Side-chain edits in a minibinder against a streptococcal DUF5082 protein

The target is a DUF5082 domain-containing protein from Streptococcus, possibly a single domain of it: MSDFEEKRLASNAYNRAQASRYESLANQYQKAYDKKKAEIEKLESARKELSKQIQSYSEFRNAVSQYSTTISTDTFKGTRRDTFDKTLSKIATTMNTHQNEHEMNLAKLDAEIAKRKLELGDLGGAIGSAWNAVESFLAAIF

The starting design is a minibinder of 66 residues: VARLFRSLVDDFAMILDLLRDARRSLRRHRRERRRRGGDDDDDDDDDFDDLFGALRSLARRASRSV

The two are predicted to dock like this:
């Protein structure tokens, strides 16, 4: 066997092994990509529903506030009215505080989704690089 | 994410309890007014029962999302 043919066979075996290795990596990265994308889609669906429920919370808070000014002091007054007003005030302050917490939680969810989208983009780049390597090693076969 | 919906469920449950306390005060006022010969129609507060219905609906929706 010629010295050239021996080197050609060794080079081709190396390039095929490397192409196979990067193909396996690309497939592993694709699985991780698909899983992360599905998780992001679930988070986005949950974010949409959470936002709707926070909006409903805000609308209910407004309805309670409007109701507390509707009952006339002419027909309902005294110690029981004072207790009633105190309870409605406690509802209003509780809902106001918790509204801020719910909106903060929504913002935290948005930040988590954004972070995962960046990770998804990085993984997409890694997949592309792995397939470019496969192509380069296969192209070196002679 | 289940924890964020649970936070809403807990919040609605607390508000429901407070709303019950407010309703209790209103019902005691209606009973005392009735004893003094007040008009029962003047004590009616249909809008308060509507608030209970709305809150229970919101709590049920939040619970389904947990």
């Amino acid at each position: 066997m010629s010295d050239f043919e021996e080197k050609r066979l060794a080079s081709n075996a190396y390039n095929r092994a490397q192409a196979s290795r990067y193909e396996s990596l690309a497939n592993q990265y694709q699985k991780a990509y698909d899983k992360k994308k599905a998780e992001i889609e679930k988070l986005e669906s949950a974010r949409k529903e959470l936002s709707k429920q926070i909006q409903s919370y805000s609308e209910f808070r407004n309805a309670v506030s409007q109701y507390s000014t509707t009952i006339s002091t002419d027909t309902f007054k005294g110690t029981r009215r004072d207790t009633f007003d105190k309870t409605l005030s406690k509802i209003a302050t509780t809902m106001n505080t918790h509204q801020n917490e719910h909106e903060m939680n929504l913002a935290k969810l948005d930040a988590e989704i954004a972070k995962r989208k960046l990770e998804l983009g990085d993984l997409g780049g890694a997949i592309g690089s792995a397939w470019n390597a496969v192509e380069s090693f296969l192209a070196a076969i002679f | 994410v289940a924890r964020l919906f649970r936070s809403l469920v807990d919040d609605f449950a607390m508000i429901l309890d407070l709303l019950r306390d407010a309703r209790r005060s209103l019902r005691r006022h209606r009973r005392e007014r009735r004893r003094r010969g007040g008009d029962d129609d003047d004590d009616d507060d249909d809008d308060f029962d509507d608030l209970f219905g709305a809150l229970r609906s919101l709590a049920r929706r939040a619970s389904r999302s947990v």

The site is mostly helical. Target residues Leu50, Tyr57, Phe60, Tyr67, Phe84 and Ile91 offer nonpolar surface, while Glu49, Gln53, Arg80, His98 and His102 offer polar partners. The binder lays two helices along this surface, and the end of its first helix reaches a target loop containing Thr75 and Phe76. All structures and outcomes here are computed, and none has been measured by experiment. Each trial modifies the current lead, initially the starting design, and is compared with it.

Trial 1. S7A replaces a serine in the binder's first helix that grazes target His102 and Asn105. The variant is predicted to bind better and becomes the current lead. Ala7 only brushes His102, so new contacts do not explain the gain. Alanine favors a helix more than serine does, which may steady this part of the binder.

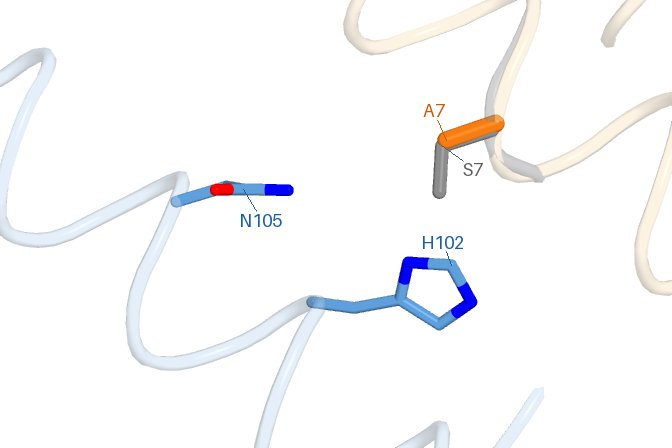
S7A beside target His102 and Asn105, with the old side chain in gray, the new one in orange and target residues in blue. Dashes in these pictures mark polar contacts in a single prediction; some don't hold up in repeat predictions, and the text doesn't count them.

Trial 2. H29N changes a histidine that hydrogen-bonds to the backbone of target Thr75 and rests against Phe76. Predicted binding is about the same, and the edit is not kept. Asn29 preserves both interactions, suggesting that a polar amide can stand in for the ring at this loop.

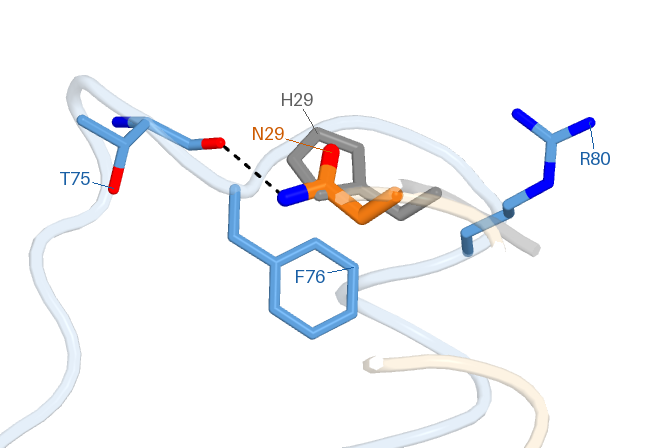
H29N with target Thr75, Phe76 and Arg80.

Trial 3. A7M lengthens the binder side chain that lightly touches target His102. The variant is predicted to bind about as well, so Ala7 stays. Met7 makes only glancing contact with His102 and Asn105. Methionine also favors helices, which fits the idea that helix preference matters more here than size.

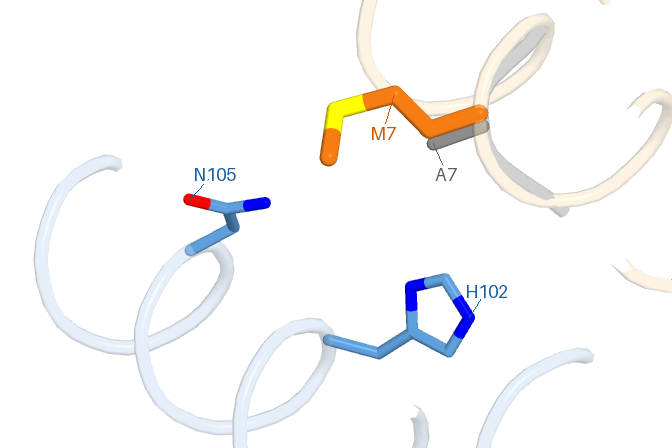
A7M with target His102 and Asn105.

Trial 4. R28L+D47E+L58I alters both binder helices. Arg28 lies against the like-charged target Arg80, Asp47 grazes Tyr67, and Leu58 contacts Ser56 and Phe60. The combination is predicted to bind much worse and is discarded. Leu28 still meets Arg80 and Glu47 settles against Tyr67, but Ile58 and binder Ala54 both lack contact with Phe60. Poorer coverage of that ring may outweigh relief of the charge repulsion, although no single edit can be blamed.

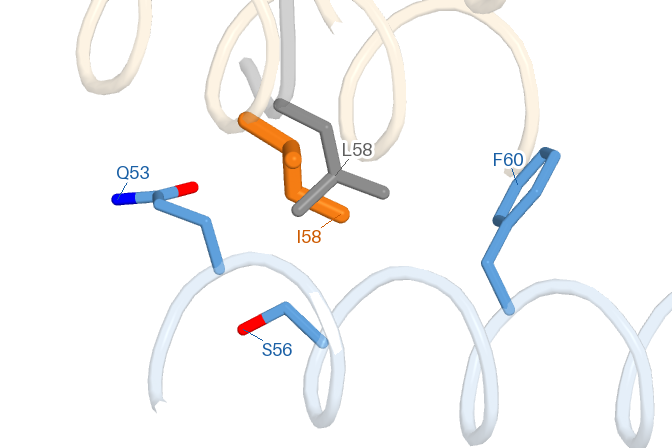
L58I with target Gln53, Ser56 and Phe60.

Trial 5. L51V shortens a leucine in the second helix that sits against target Phe60 and Tyr67. A large loss of binding is predicted, and Leu51 is retained. Val51 reaches Phe60 but not Tyr67, and contacts shift along the first helix as well. Valine is probably too short to span the two rings.

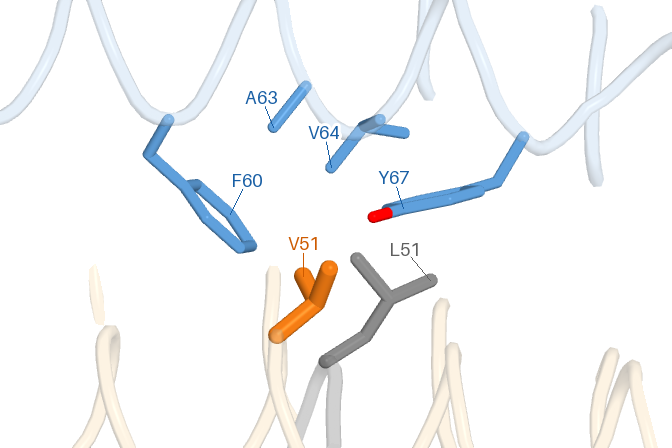
L51V with target Phe60, Ala63, Val64 and Tyr67.

Trial 6. F12V removes a binder ring that leans on target Tyr57. Predicted binding barely changes, and the current lead stands. Val12 still contacts Tyr57, though binder Asp11 loses its hydrogen bond to that tyrosine and other contacts rearrange. A smaller nonpolar side chain appears sufficient here.

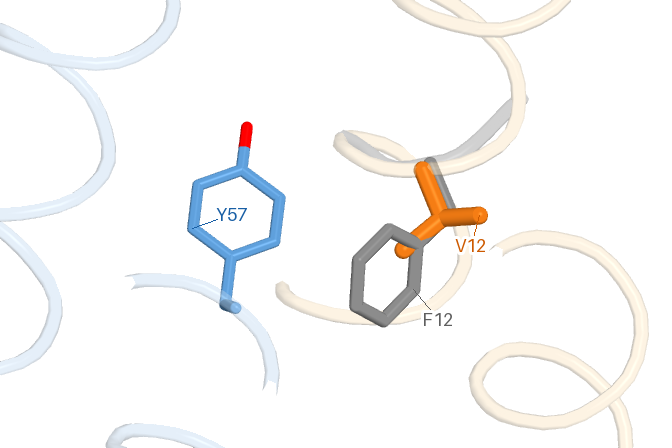
F12V with target Tyr57.

Trial 7. L51K puts a positive charge in place of the leucine that spans target Phe60 and Tyr67. This design is predicted to bind far worse and is set aside. Lys51 touches Ala63 instead of either ring, and binder Arg61 loses its salt bridge to target Glu49. Together with the valine result, this suggests that the position needs both reach and nonpolar character.

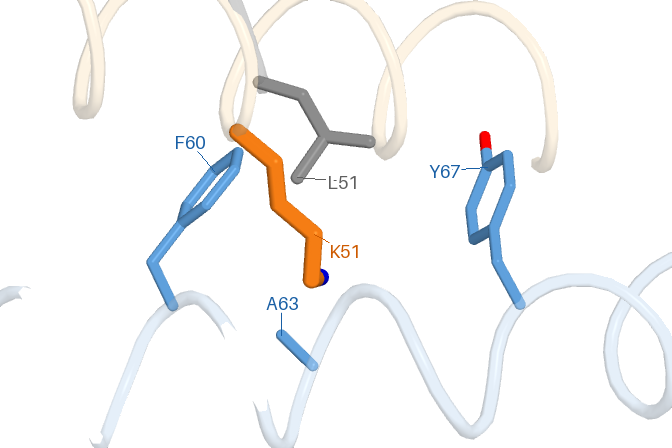
L51K with target Phe60, Ala63 and Tyr67.

Trial 8. L55Y exchanges another leucine bordering target Phe60 for a larger, aromatic residue. The variant is predicted to bind much worse, so the edit is dropped. Tyr55 still touches Phe60, but binder Ala54 loses that contact and binder Leu58 leaves target Ser56. The bulky ring may push the second helix out of its seat.

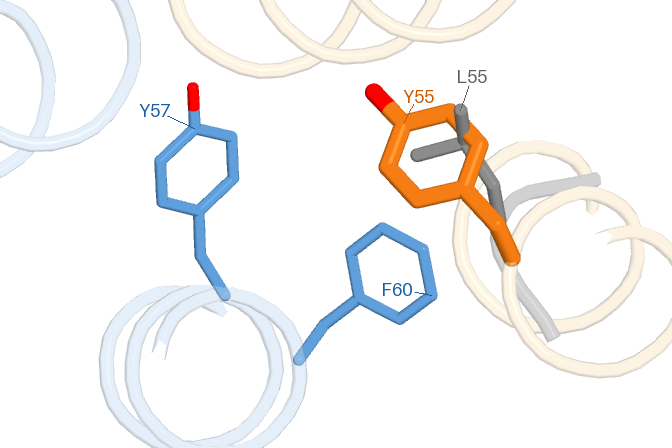
L55Y with target Tyr57 and Phe60.

Trial 9. L4A trims a leucine near the binder's N-terminus that contacts target Leu50 and Asn105. The design is predicted to bind better and takes over as the current lead, now carrying S7A+L4A. Ala4 keeps both contacts, while binder Val1 moves from target Ala46 to Leu109. The smaller side chain may let the end of the helix settle more comfortably.

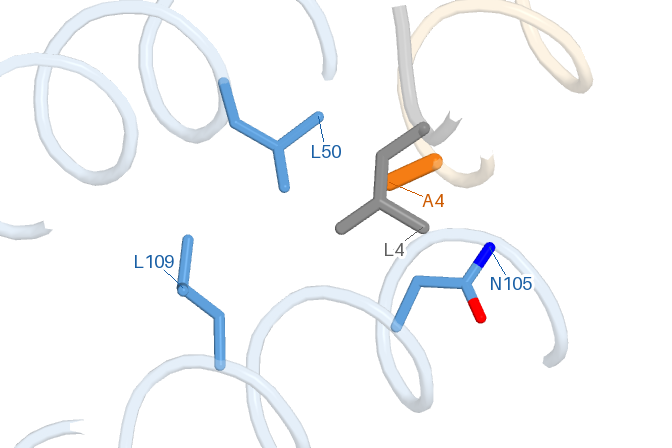
L4A with target Leu50, Asn105 and Leu109.

Trial 10. L19Q introduces a polar amide where a first-helix leucine meets target Ile91. Predicted binding falls sharply, and Leu19 stays. Gln19 hardly reaches Ile91, and binder Ala54 and Leu58 both come away from target Phe60. The likely reason is that glutamine fits poorly in a nonpolar patch that both helices help to cover.

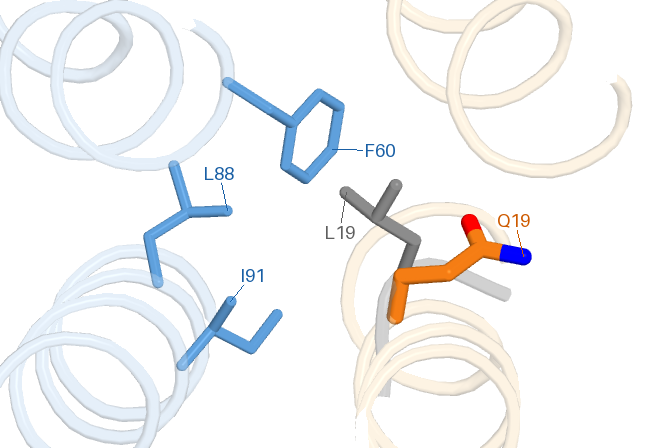
L19Q with target Phe60, Leu88 and Ile91.

Trial 11. L8F+D11Y+H29N changes the first helix. Leu8 contacts target Tyr57 and His102, Asp11 hydrogen-bonds to Tyr57, His98 and His102, and His29 engages Thr75 and Phe76. The variant is predicted to bind far worse and is not adopted. It yields no reliable bound structure, so its contacts are unknown. Since H29N alone was neutral, crowding by the new rings or loss of the aspartate's hydrogen bonds is the likelier cause, but these cannot be separated.

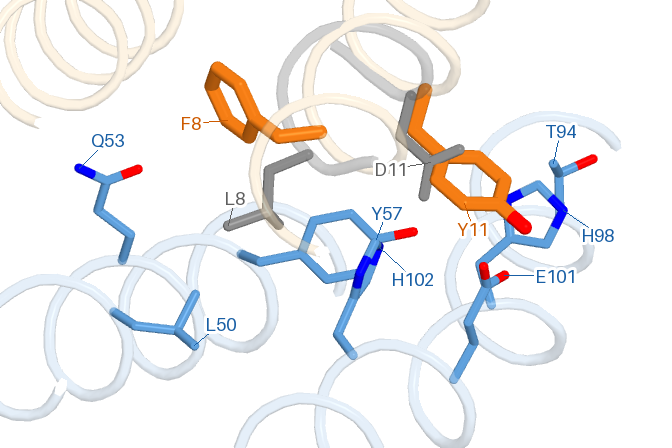
D11Y and L8F laid onto the earlier design's pose, with target residues including Tyr57, His98 and His102.

Trial 12. H29N+L55A+A59R replaces the histidine at target Thr75 and Phe76, the leucine beside Phe60, and an alanine with no lasting target contact. This combination is predicted to bind better, and all three edits enter the current lead. Asn29 keeps the loop interactions, Ala55 still touches Phe60, and Arg59 forms no stable contact. Binder Ile15 gains target Phe60 and Ile91, and binder Phe48 gains a backbone hydrogen bond to Tyr67. A smaller residue at 55 may allow closer packing, consistent with the tyrosine result, but neither L55A nor A59R is tested alone.

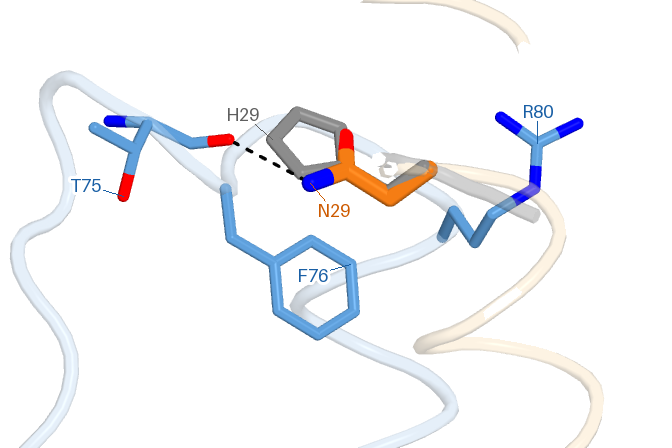
H29N with target Thr75, Phe76 and Arg80.

Trial 13. L8H substitutes a polar ring for the leucine lying against target Tyr57 and His102. The variant is predicted to bind much worse, and Leu8 remains. His8 hydrogen-bonds to His102 and the backbone of Gln53, but binder Asp11 loses its hold on Tyr57 and binder Ala4 leaves Leu50. The new bonds apparently do not repay the burial of a polar group and the disturbance to its neighbors.

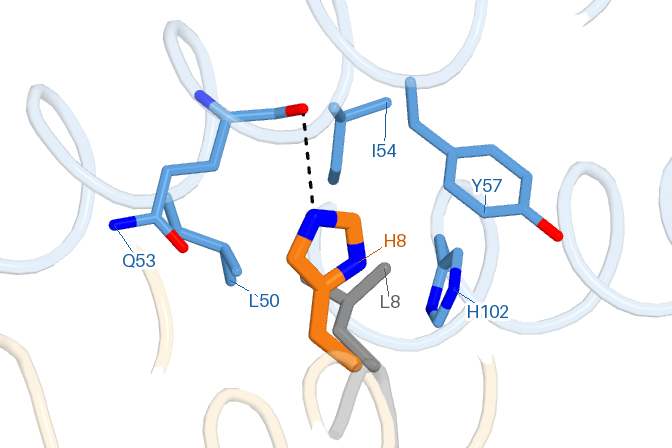
L8H with target Leu50, Gln53, Ile54, Tyr57 and His102.

Trial 14. D11L swaps the aspartate that hydrogen-bonds to target Tyr57, His98 and His102 for a nonpolar residue of similar size. The design is predicted to bind worse and is not carried forward. Leu11 touches the same residues but cannot hydrogen-bond to them, which probably accounts for the loss despite added packing elsewhere.

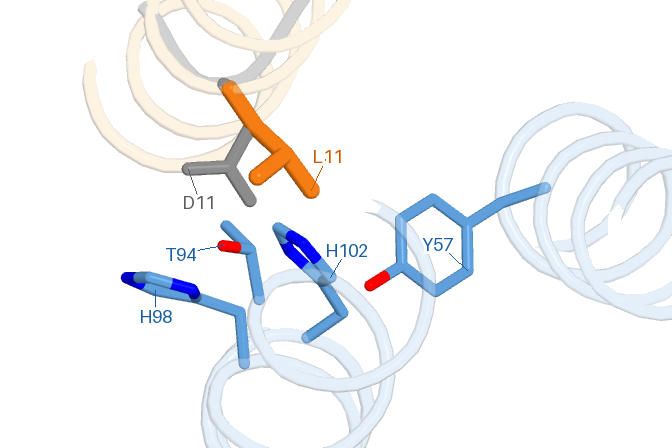
D11L with target Tyr57, Thr94, His98 and His102.

Trial 15. D41N neutralizes an aspartate in the binder's connecting loop that has no persistent target contact. Predicted binding is essentially unchanged, so Asp41 stays. Asn41 also remains clear of the target, which likely explains the indifference.

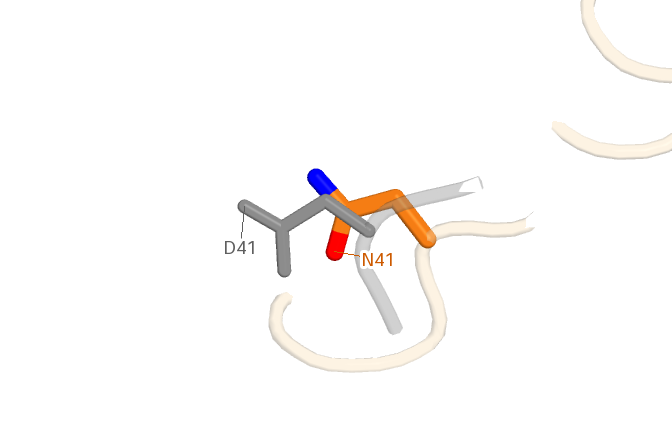
D41N, with no target residue near enough to be drawn.

Trial 16. M14E+G38L+D44A affects both helices and the loop between them. Met14 contacts target Thr94, Gly38 has no regular partner, and Asp44 touches Ile71 and makes a backbone hydrogen bond with Tyr67. The variant is predicted to bind about equally well, and the current lead is unchanged. Glu14 only skims Thr94 and His98, Leu38 stays off the target, and Ala44 retains the aspartate's contacts. These side chains seem to matter little, although opposing effects could cancel.

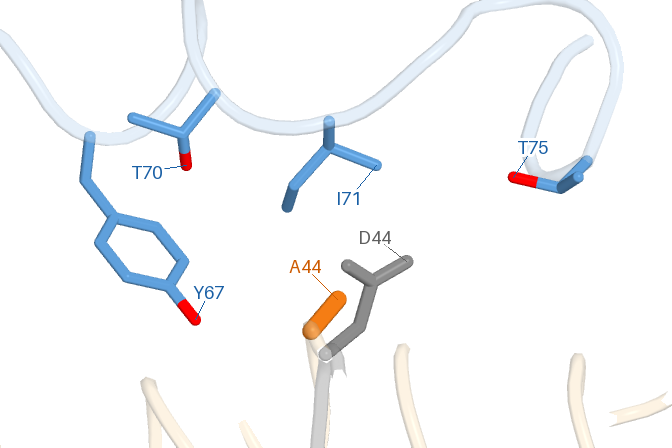
D44A with target Tyr67, Thr70, Ile71 and Thr75.

The best design overall comes from trial 12 and carries L4A+S7A+H29N+L55A+A59R. Its interface is modelled with confidence, and it is predicted to bind far better than the starting design.

Its sequence is: VARAFRALVDDFAMILDLLRDARRSLRRNRRERRRRGGDDDDDDDDDFDDLFGAARSLRRRASRSV

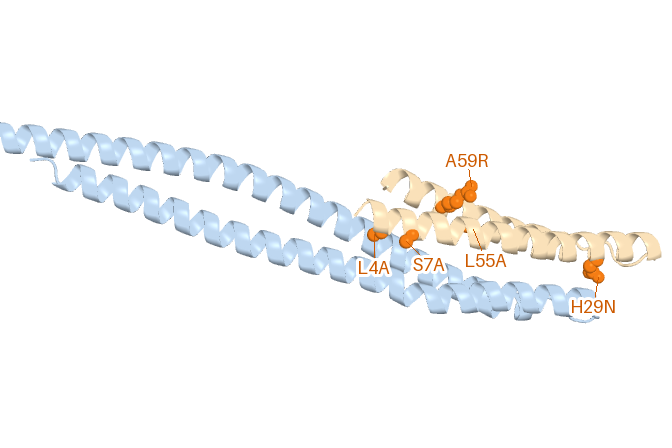
The final complex, with the target in pale blue, the binder in pale orange and the side chains that differ from the start as orange spheres.

For this target, the predictions favor a nonpolar core with well-placed polar groups. Leucine suits binder position 51 against target Phe60 and Tyr67, position 19 against Ile91, and position 8 against Tyr57 and His102. Position 11 favors aspartate, which can hydrogen-bond to Tyr57, His98 and His102. Alanine suits positions 4 and 7 and is compatible with 55, while 12 accepts phenylalanine or valine and 29 accepts histidine or asparagine. The final model also has salt bridges from binder Glu32 to target Arg80 and from binder Arg61 to target Glu49, though neither is tested directly. The predictions argue against polar or charged residues at 8, 19 and 51, a shorter side chain at 51, a bulky ring at 55, and trading the hydrogen bonds at 11 for nonpolar contact.